# Nanobody variants against a Vibrionaceae N-acetylmuramoyl-L-alanine amidase

Target, N-acetylmuramoyl-L-alanine amidase: MRIAIVIGHSVLSQGAKNEQLGLSEYQFNELIAQDVARELVKEGFTPFIIYRQAYVDLPNDINQTNPDLILSLHCNAFDAKASGTTMIYCGGSTKGKIFAECLQQSVVNALGLRDRGIEGRTTGRGVTLLKNTKAPVVIAEPFFIDNYDELLSVLEKEDHNVLSNAYVSAIIETKKRFQNSFVTY

Starting nanobody (VHH), numbered sequentially along the chain: DVQLVESGGGLVQPGGSLRLSCAASGDTSRINLMGWYRQAPGKQRELVATISRRGKTIYADSVKGRFTISRDNAKNTVYLQMNSLRPEDTAVYYCNAIVLDPGREFSNYWGQGTLVTVSS

Here is the predicted structure of the unmutated complex.
């Protein structure tokens, strides 16, 4: 099973940043992407790490890997105080919703952060990625990187691969749910 | 409390190498994350690299592939191997340790800094 792991943002535009640690969304998620890919290989998956070139080209760059699932790694940010986990899928996608549910449950259980729920999105941020990719896709926002205590808690847990393993467990569970004869379209 | 002492700074030609060391003392059992930061004259302090207790590393993109952070837990020491040095790497380099205190609060500790000068 082929898994596209998309690192949110790029070297030249690194997304949200935690000012206290000087740590960017891109820097954090590159670490996560490497760890997730390593564990997916051990579990018998074929991961592809996607570094963003031009944003307009991103859906095509992903689709060329012919993935079965697409995990886009991000972090949330707002006012340095907001907290919690959310997963964003393409509104109207049955398989995308299943993947988002598996991710949300796994990451909330692993991190113990506020459950902000999943979001089916049809307009706004990320919709170019969600609508123009062919495989089930989720944009993961597991925590608020601008929240200092939340970032440090996540970094402590990730020393034991807690978030990375939660992503892998969710991918395994999604595969099982897609193989279930009770899955309806 | 944790005390951090940096060493290994100095003057080096472009393309040269230096190895920075930071020895931690005091209550080192609760150190969660260690790292190197740098501050060039007239600039804000910026992240260079971090390393977790179990060896997970994050690098600033400007140093990736040239610098290597490492950690000797038996000596409570973190290192920064700096290769292919450039004039832009000239800065005071600070060691940082983040400690998880009882009650799940985080405390920051900083070294005094060590000067690295890369002559043009």
């Amino acid at each position: 099973m082929r898994i596209a792991i998309v690192i949110g943002h790029s070297v030249l535009s690194q997304g949200a940043k935690n000012e206290q640690l000087g740590l960017s969304e891109y820097q954090f998620n590159e670490l996560i992407a490497q760890d997730v890919a390593r564990e997916l290989v051990k579990e018998g998956f074929t991961p592809f790490i996607i570094y963003r070139q031009a944003y307009v080209d991103l859906p095509n760059d992903i689709n060329q890997t012919n993935p079965d699932l697409i995990l886009s790694l991000h972090c949330n940010a707002f006012d340095a105080k907001a907290s919690g986990t959310t997963m964003i899928y393409c509104g109207g996608s049955t398989k995308g919703k299943i993947f988002a549910e598996c991710l949300q449950q796994s990451v909330v259980n692993a991190l113990g952060l506020r459950d902000r729920g999943i979001e089916g999105r049809t307009t706004g941020r990320g919709v170019t990625l969600l609508k123009n990719t062919k495989a089930p896709v989720v944009i993961a926002e597991p925590f608020f990187i601008d929240n200092y205590d939340e970032l440090l808690s996540v970094l402590e847990k990730e020393d034991h691969n807690v978030l990375s393993n939660a992503y892998v467990s969710a991918i395994i569970e999604t595969k099982k749910r897609f193989q279930n004869s009770f899955v309806t379209y | 409390d944790v005390q951090l002492v940096e060493s290994g700074g100095g003057l080096v030609q472009p393309g040269g190498s230096l190895r920075l060391s930071c020895a931690a003392s005091g209550d080192t059992s609760r150190i969660n994350l260690m790292g190197w930061y740098r501050q060039a004259p007239g600039k804000q302090r910026e992240l260079v690299a971090t390393i977790s207790r179990r060896g997970k590393t994050i690098y600033a993109d400007s140093v990736k592939g040239r610098f290597t952070i490492s950690r000797d837990n038996a000596k409570n020491t973190v290192y920064l191997q700096m290769n292919s040095l450039r004039p832009e790497d000239t800065a005071v380099y600070y060691c940082n340790a983040i400690v998880l205190d009882p009650g799940r609060e985080f405390s920051n500790y900083w070294g005094q800094g060590t000067l690295v000068t890369v002559s043009s």

All structures and effects reported here are computed predictions, not measurements.

## Trial 1

With L100→K/F106→Y in CDR3, affinity for the target will probably increase. Binder L100 only grazes target E156, whereas K100 lies against it and forms a salt bridge. Y106 keeps the phenylalanine's contact with target L152, gives up S153 and hydrogen-bonds to E156. Binder R104 loses its own salt bridge to E156, along with an unfavorable approach to target K157. The acid thus acquires new partners, although neither replacement can be credited alone. Both are carried forward into the working design.

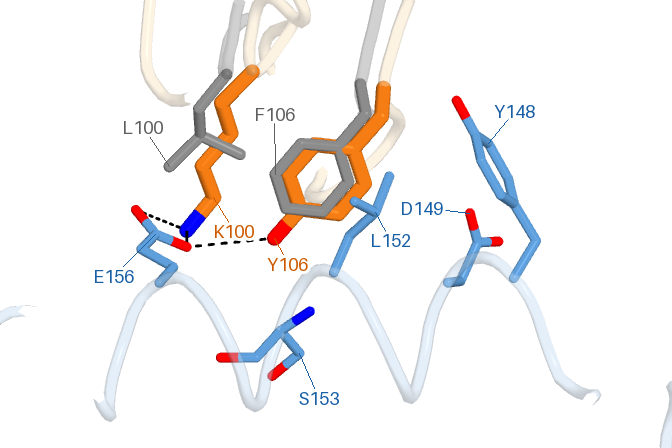
L100→K/F106→Y near target Y148, D149, L152, S153 and E156, with old side chains gray, new ones orange and target residues blue. Here and below, any dashes link polar atoms that lie close in one sampled model; the description keeps to bonds found in a majority of the models.

## Trial 2

I58→V/R104→F probably leaves the binder holding the target less tightly than the working design does. In CDR2, I58 rests against target L23 and L31; the shorter valine keeps L23 and meets Q27 but no longer reaches L31. CDR3 position 104 has no consistent target contact as either residue. Poorer filling of the leucine patch is a plausible cause, and the pair is discarded.

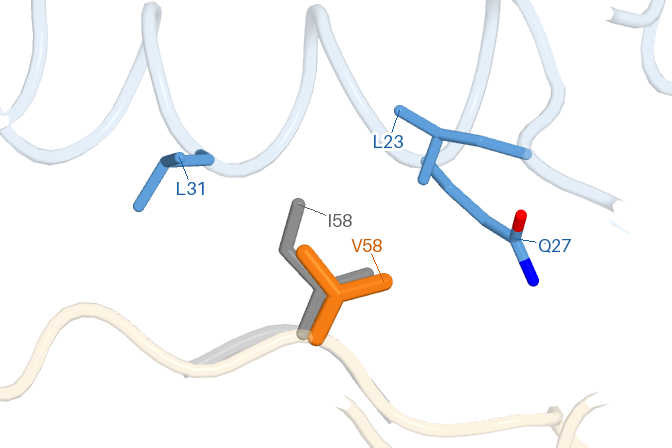
I58→V beside target L23, Q27 and L31.

## Trial 3

Compared with the working design, R54→A/K56→Y in CDR2 is predicted to reduce affinity sharply. Binder R54 normally hydrogen-bonds with target D159 and contacts H160. K56, although close to the like-charged target R38, forms a salt bridge with D35, lies along E158 and D159, and hydrogen-bonds to N161. The variant cannot be placed reliably on the target, so its contacts are unknown. Removing positive charge from this acidic region may be responsible. Neither replacement is kept.

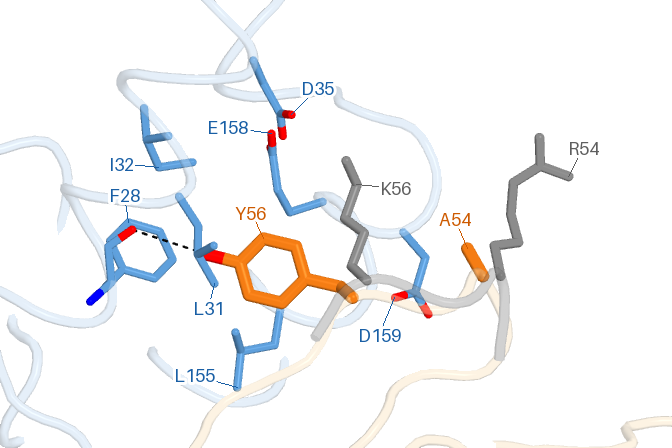
R54→A/K56→Y with target L31, D35, L155, E158 and D159.

## Trial 4

For K100→D/Y106→M in CDR3, the predicted binding is far weaker than that of the working design. The salt bridge from binder K100 to target E156 gives way to an acid facing an acid. M106 still touches target L152 but lacks the tyrosine's hydrogen bond to E156. Charge repulsion is a likely contributor, possibly compounded by loss of the aromatic ring. K100 and Y106 stay.

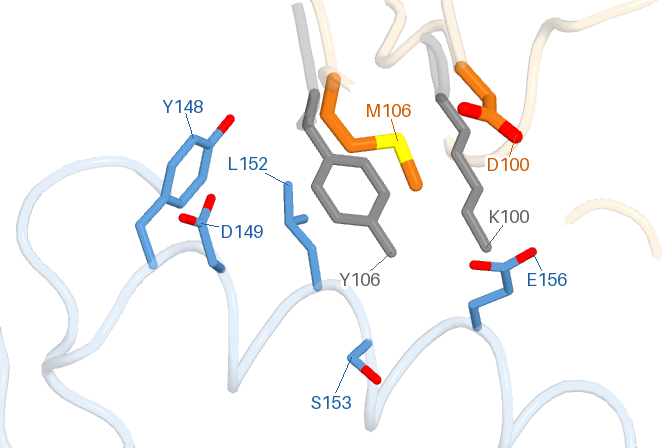
K100→D/Y106→M near target D149, L152, S153 and E156.

## Trial 5

N32→T/E105→K is a probable improvement against this target. In CDR1, T32 contacts target E156 much as the asparagine does. In CDR3, E105 has no stable partner, while K105 forms a salt bridge with target D149. Binder Y106 also gains contact with Y148 and a backbone hydrogen bond to D149, and the backbone of binder R53 now bonds to D159. Reversing the charge may help CDR3 settle against the acidic helix, though its effect is not isolated. Both replacements join the working design.

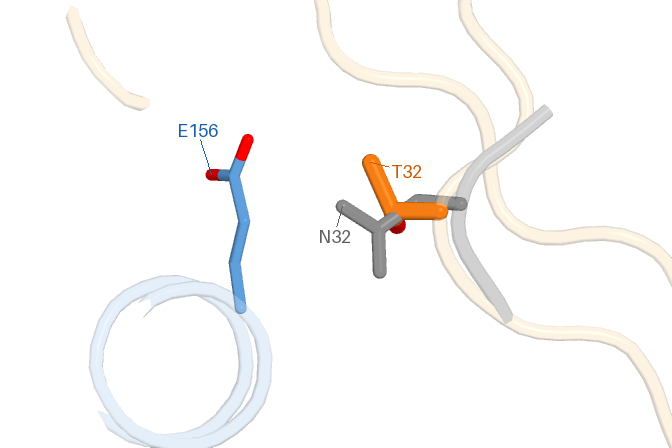
N32→T next to target E156.

## Trial 6

If I98→V/Y106→V is introduced into CDR3, affinity will probably fall. V98 retains the contact with target L152. Y106 spans target Y148, D149, L152 and S153 and hydrogen-bonds to D149 and E156, whereas V106 reaches only Y148 and L152. The salt bridge from binder K105 to D149 also disappears, and T32 and K100 no longer lie against E156. Modest gains at target L21 and L23 apparently fail to compensate. Valine seems too small for position 106, and the variant is dropped.

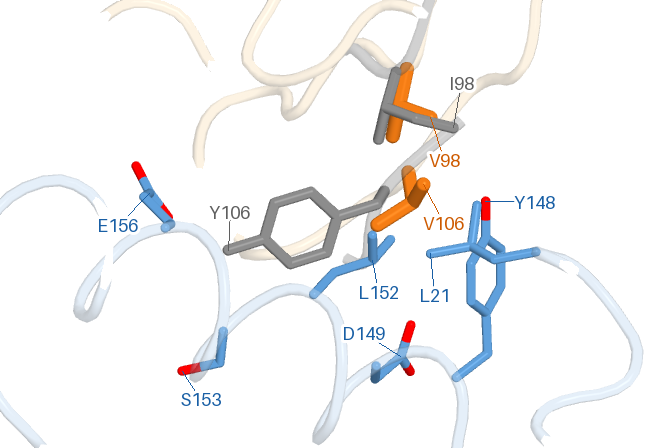
I98→V/Y106→V with target L21, Y148, D149, L152, S153 and E156.

## Trial 7

S52→G/Y106→F probably loosens the binder's hold on the target. In CDR2, S52 sits against target D159 and hydrogen-bonds to it, while glycine hardly makes contact. F106 preserves the tyrosine's footprint except for the bond to target E156. Elsewhere, binder R54 gains a hydrogen bond to H160, and binder D61 approaches the like-charged E30. Each replacement removes a hydroxyl from an acidic partner, and this trial cannot apportion the loss. The working design is unchanged.

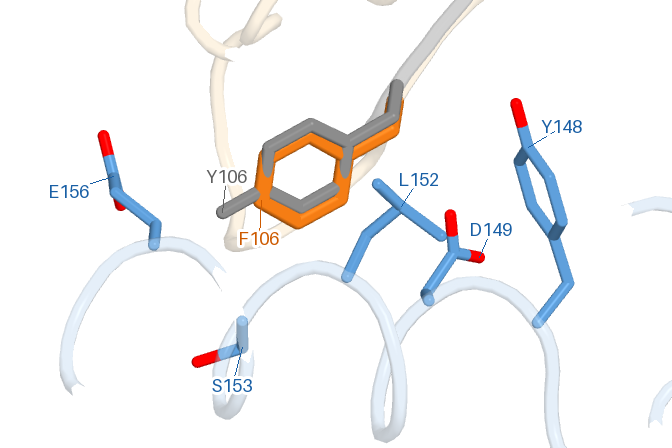
Y106→F near target Y148, D149, L152, S153 and E156.

## Trial 8

Relative to the working design, L33→I/I58→V is predicted to lower affinity. In CDR1, L33 lightly brushes target L21, L152 and L155, and I33 settles against L155. V58 again loses target L31, keeping only L23. Binder I98 gains contact with L21, while T32 leaves E156. The recurrence of Trial 2's result suggests that position 58 benefits from isoleucine's extra carbon, although valine is never tested alone. Neither replacement is adopted.

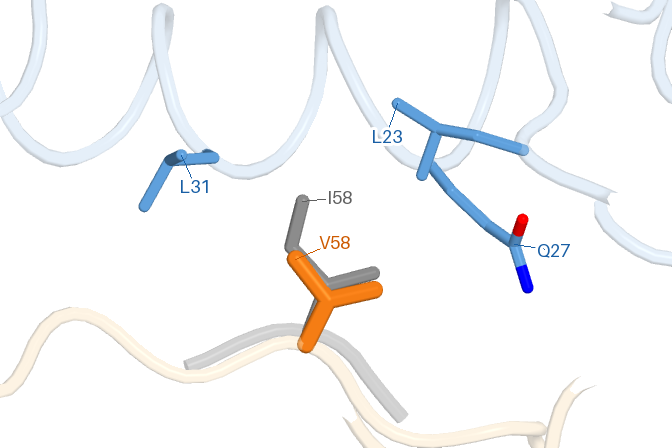
I58→V alongside target L23, Q27 and L31.

## Trial 9

The prediction for S52→Y/K56→L in CDR2 is much poorer binding than the working design's. Where serine engages only target D159, Y52 spreads over L31, L155, E158 and D159 and adds hydrogen bonds to the target backbone. L56 turns to target L23 and Q27, abandoning the lysine's salt bridge with D35 and hydrogen bond to N161. The binder shifts, and although its R53 gains a salt bridge with D159, framework residues Y37 and L47 lose target L21 and G22. The local gains appear to come at the expense of the overall fit, and the pair is set aside.

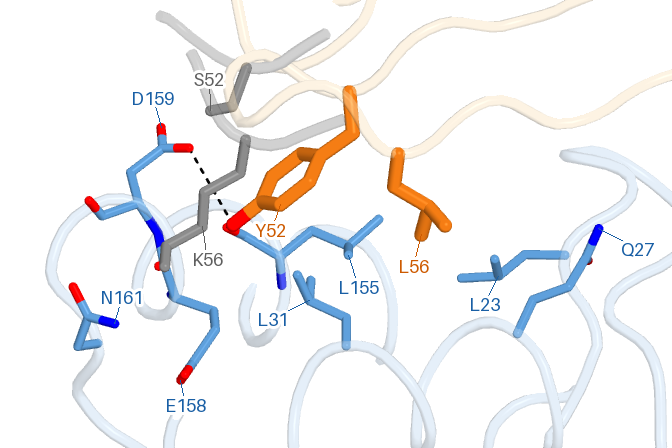
S52→Y/K56→L among target L23, Q27, L31, L155, E158, D159 and N161.

## Trial 10

R54→I/Y106→W probably impairs binding severely. Binder I54 still touches target D159 but loses the arginine's hydrogen bonds there and its contact with H160; the neighboring R53 backbone also releases D159. Despite its larger ring, W106 contacts only target D149 and L152, without the tyrosine's hydrogen bonds. A new bond from binder K56 to the E158 backbone evidently does not offset these losses. Because CDR2 and CDR3 both lose contacts, either replacement could be responsible, and neither is retained.

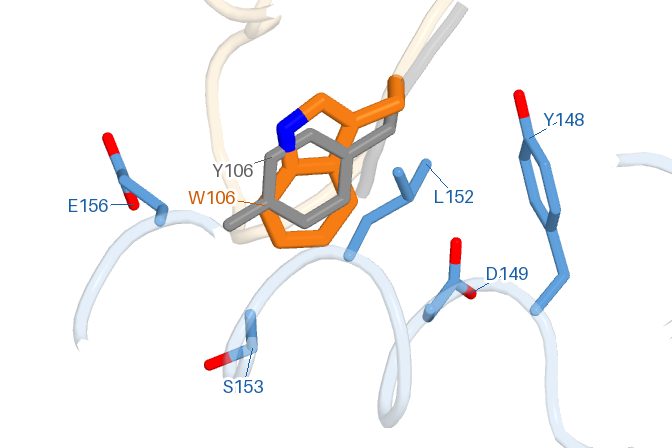
Y106→W near target Y148, D149, L152, S153 and E156.

## Trial 11

With R104→L/N108→W in CDR3, affinity will probably drop steeply. In the working design, binder R104 lies near the like-charged target K157, and N108 hydrogen-bonds to target Y148. No dependable binding arrangement emerges for the variant, so contacts cannot explain the result. Tryptophan may be too bulky beside Y148, or the replacements may disturb the loop. Both are discarded.

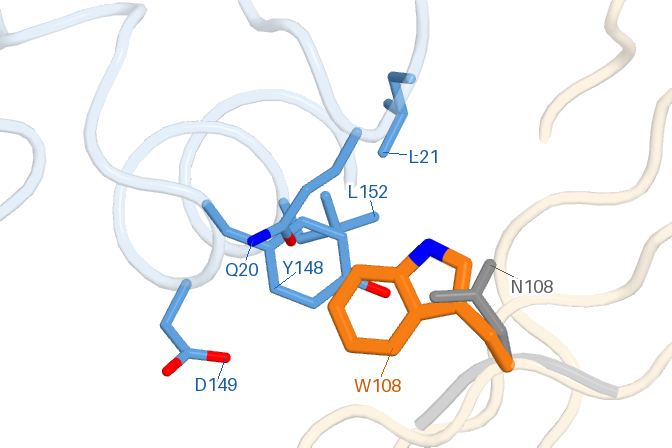
N108→W, with the variant superimposed on the working design's pose, near target Q20, L21, Y148, D149 and L152.

## Trial 12

Y59→F/S107→R probably leaves the binder less tightly bound. CDR2 position 59 only skims target Q27, and CDR3 position 107 only skims target Y148, both before and after replacement. These marginal contacts do not account for the decline, and the working design stands.

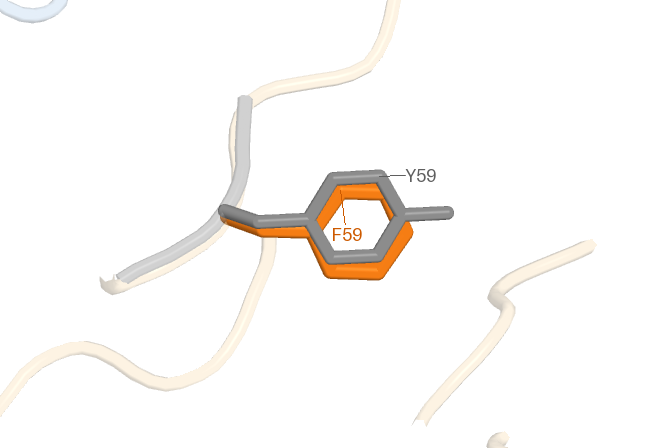
Y59→F, with no target residue near enough to be drawn.

## Trial 13

Compared with the working design, I98→A/N108→P in CDR3 is predicted to enhance affinity. A98 still contacts target L152, and P108 trades the asparagine's hydrogen bond to target Y148 for close contact with that residue. Binder L33 now rests against L21 and L152, and framework L47 reaches L23, while T32 loses E156. Alanine may make room for closer hydrophobic packing, and proline may restrain the loop, but their effects are not separated. Both are carried forward.

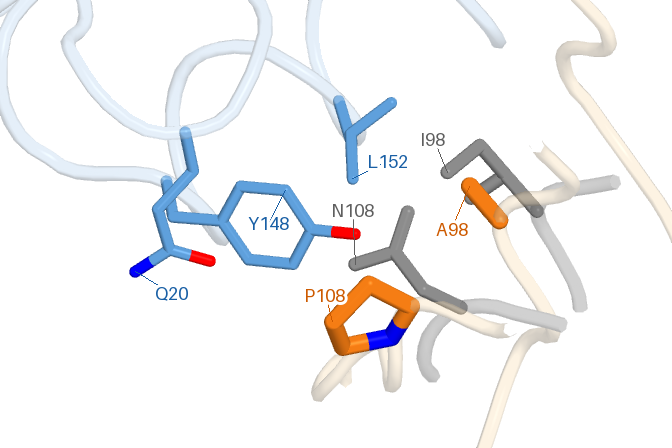
I98→A/N108→P beside target Q20, Y148 and L152.

## Trial 14

For Y106→F/S107→A in CDR3, predicted binding is about equal to that of the working design. F106 keeps target L152, S153 and the backbone hydrogen bond to D149, but loses contact with Y148 and the bond to E156. Position 107 remains marginal to Y148. The tyrosine hydroxyl therefore seems dispensable here, which points tentatively to S52→G in Trial 7 and to L100→K in Trial 1 as the more consequential replacements. The working design keeps Y106 and S107.

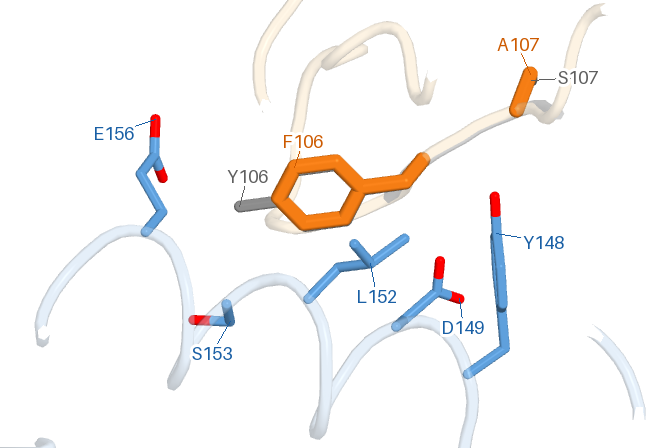
Y106→F/S107→A near target Y148, D149, L152, S153 and E156.

## Trial 15

K105→R/P108→D in CDR3 probably makes little net difference to affinity. R105 stays against target D149 but does not form the lysine's salt bridge. D108 only grazes target Q20 and Y148, giving up proline's closer contact with the latter, while binder T32 regains E156. Neither the bridge nor the proline appears essential, although opposing effects could cancel. The pair is not adopted.

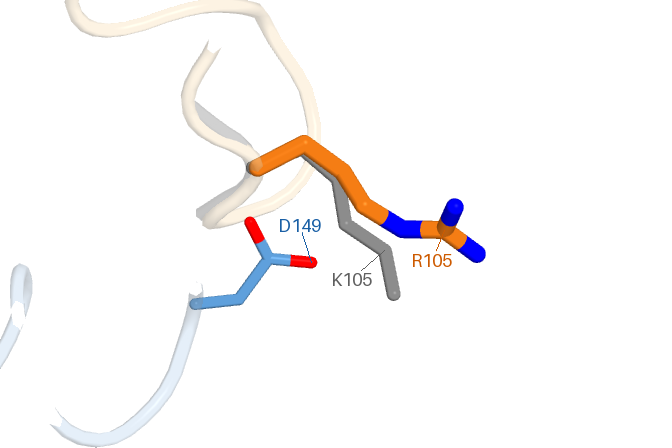
K105→R next to target D149.

## Final design and target preferences

The best design overall is that of Trial 13, which carries N32→T/I98→A/L100→K/E105→K/Y106 in place of F106/N108→P. It is predicted to bind far better than the starting nanobody, and its interface is modelled with confidence.

Final sequence: DVQLVESGGGLVQPGGSLRLSCAASGDTSRITLMGWYRQAPGKQRELVATISRRGKTIYADSVKGRFTISRDNAKNTVYLQMNSLRPEDTAVYYCNAAVKDPGRKYSPYWGQGTLVTVSS

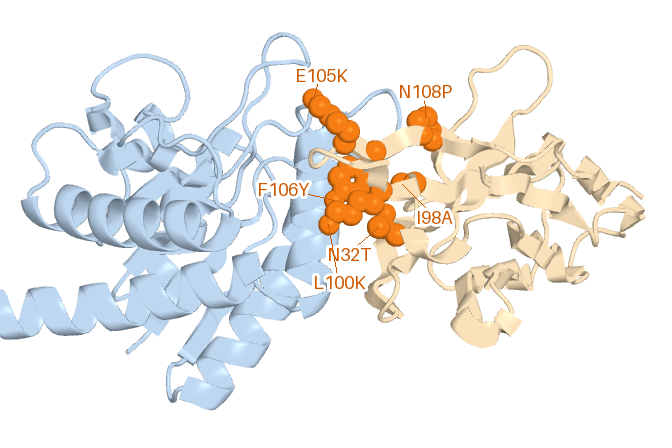
The final complex, with the target pale blue, the binder pale orange and side chains that differ from the start shown as orange spheres.

The predictions favor a binder that meets this target's acids with positive charge and hydrogen-bond donors while fitting closely over its leucines. Since all replacements are tested in pairs, preferences at single positions remain inferences.

In CDR2, the favored arrangement is a small, polar S52 and a basic R54 at target D159, with K56 reaching D35 and N161 and I58 covering L23 and L31. In CDR3, it is lysine at 100 facing target E156, lysine or arginine at 105 beside D149, and tyrosine or phenylalanine at 106 over L152 and S153. Alanine suffices at 98, and a compact residue such as proline suits 108. Binder L33, Y37 and L47 supply contacts around target L21 to L23, while framework D61 and K64 keep polar links to target Q14 and E30.

The predictions argue against an acid at binder position 100, uncharged replacements at 54 or 56, glycine or tyrosine at 52, valine at 58, methionine, valine or tryptophan at 106, and tryptophan at 108. They also disfavor added bulk that gains local contacts while pulling the framework away from the target.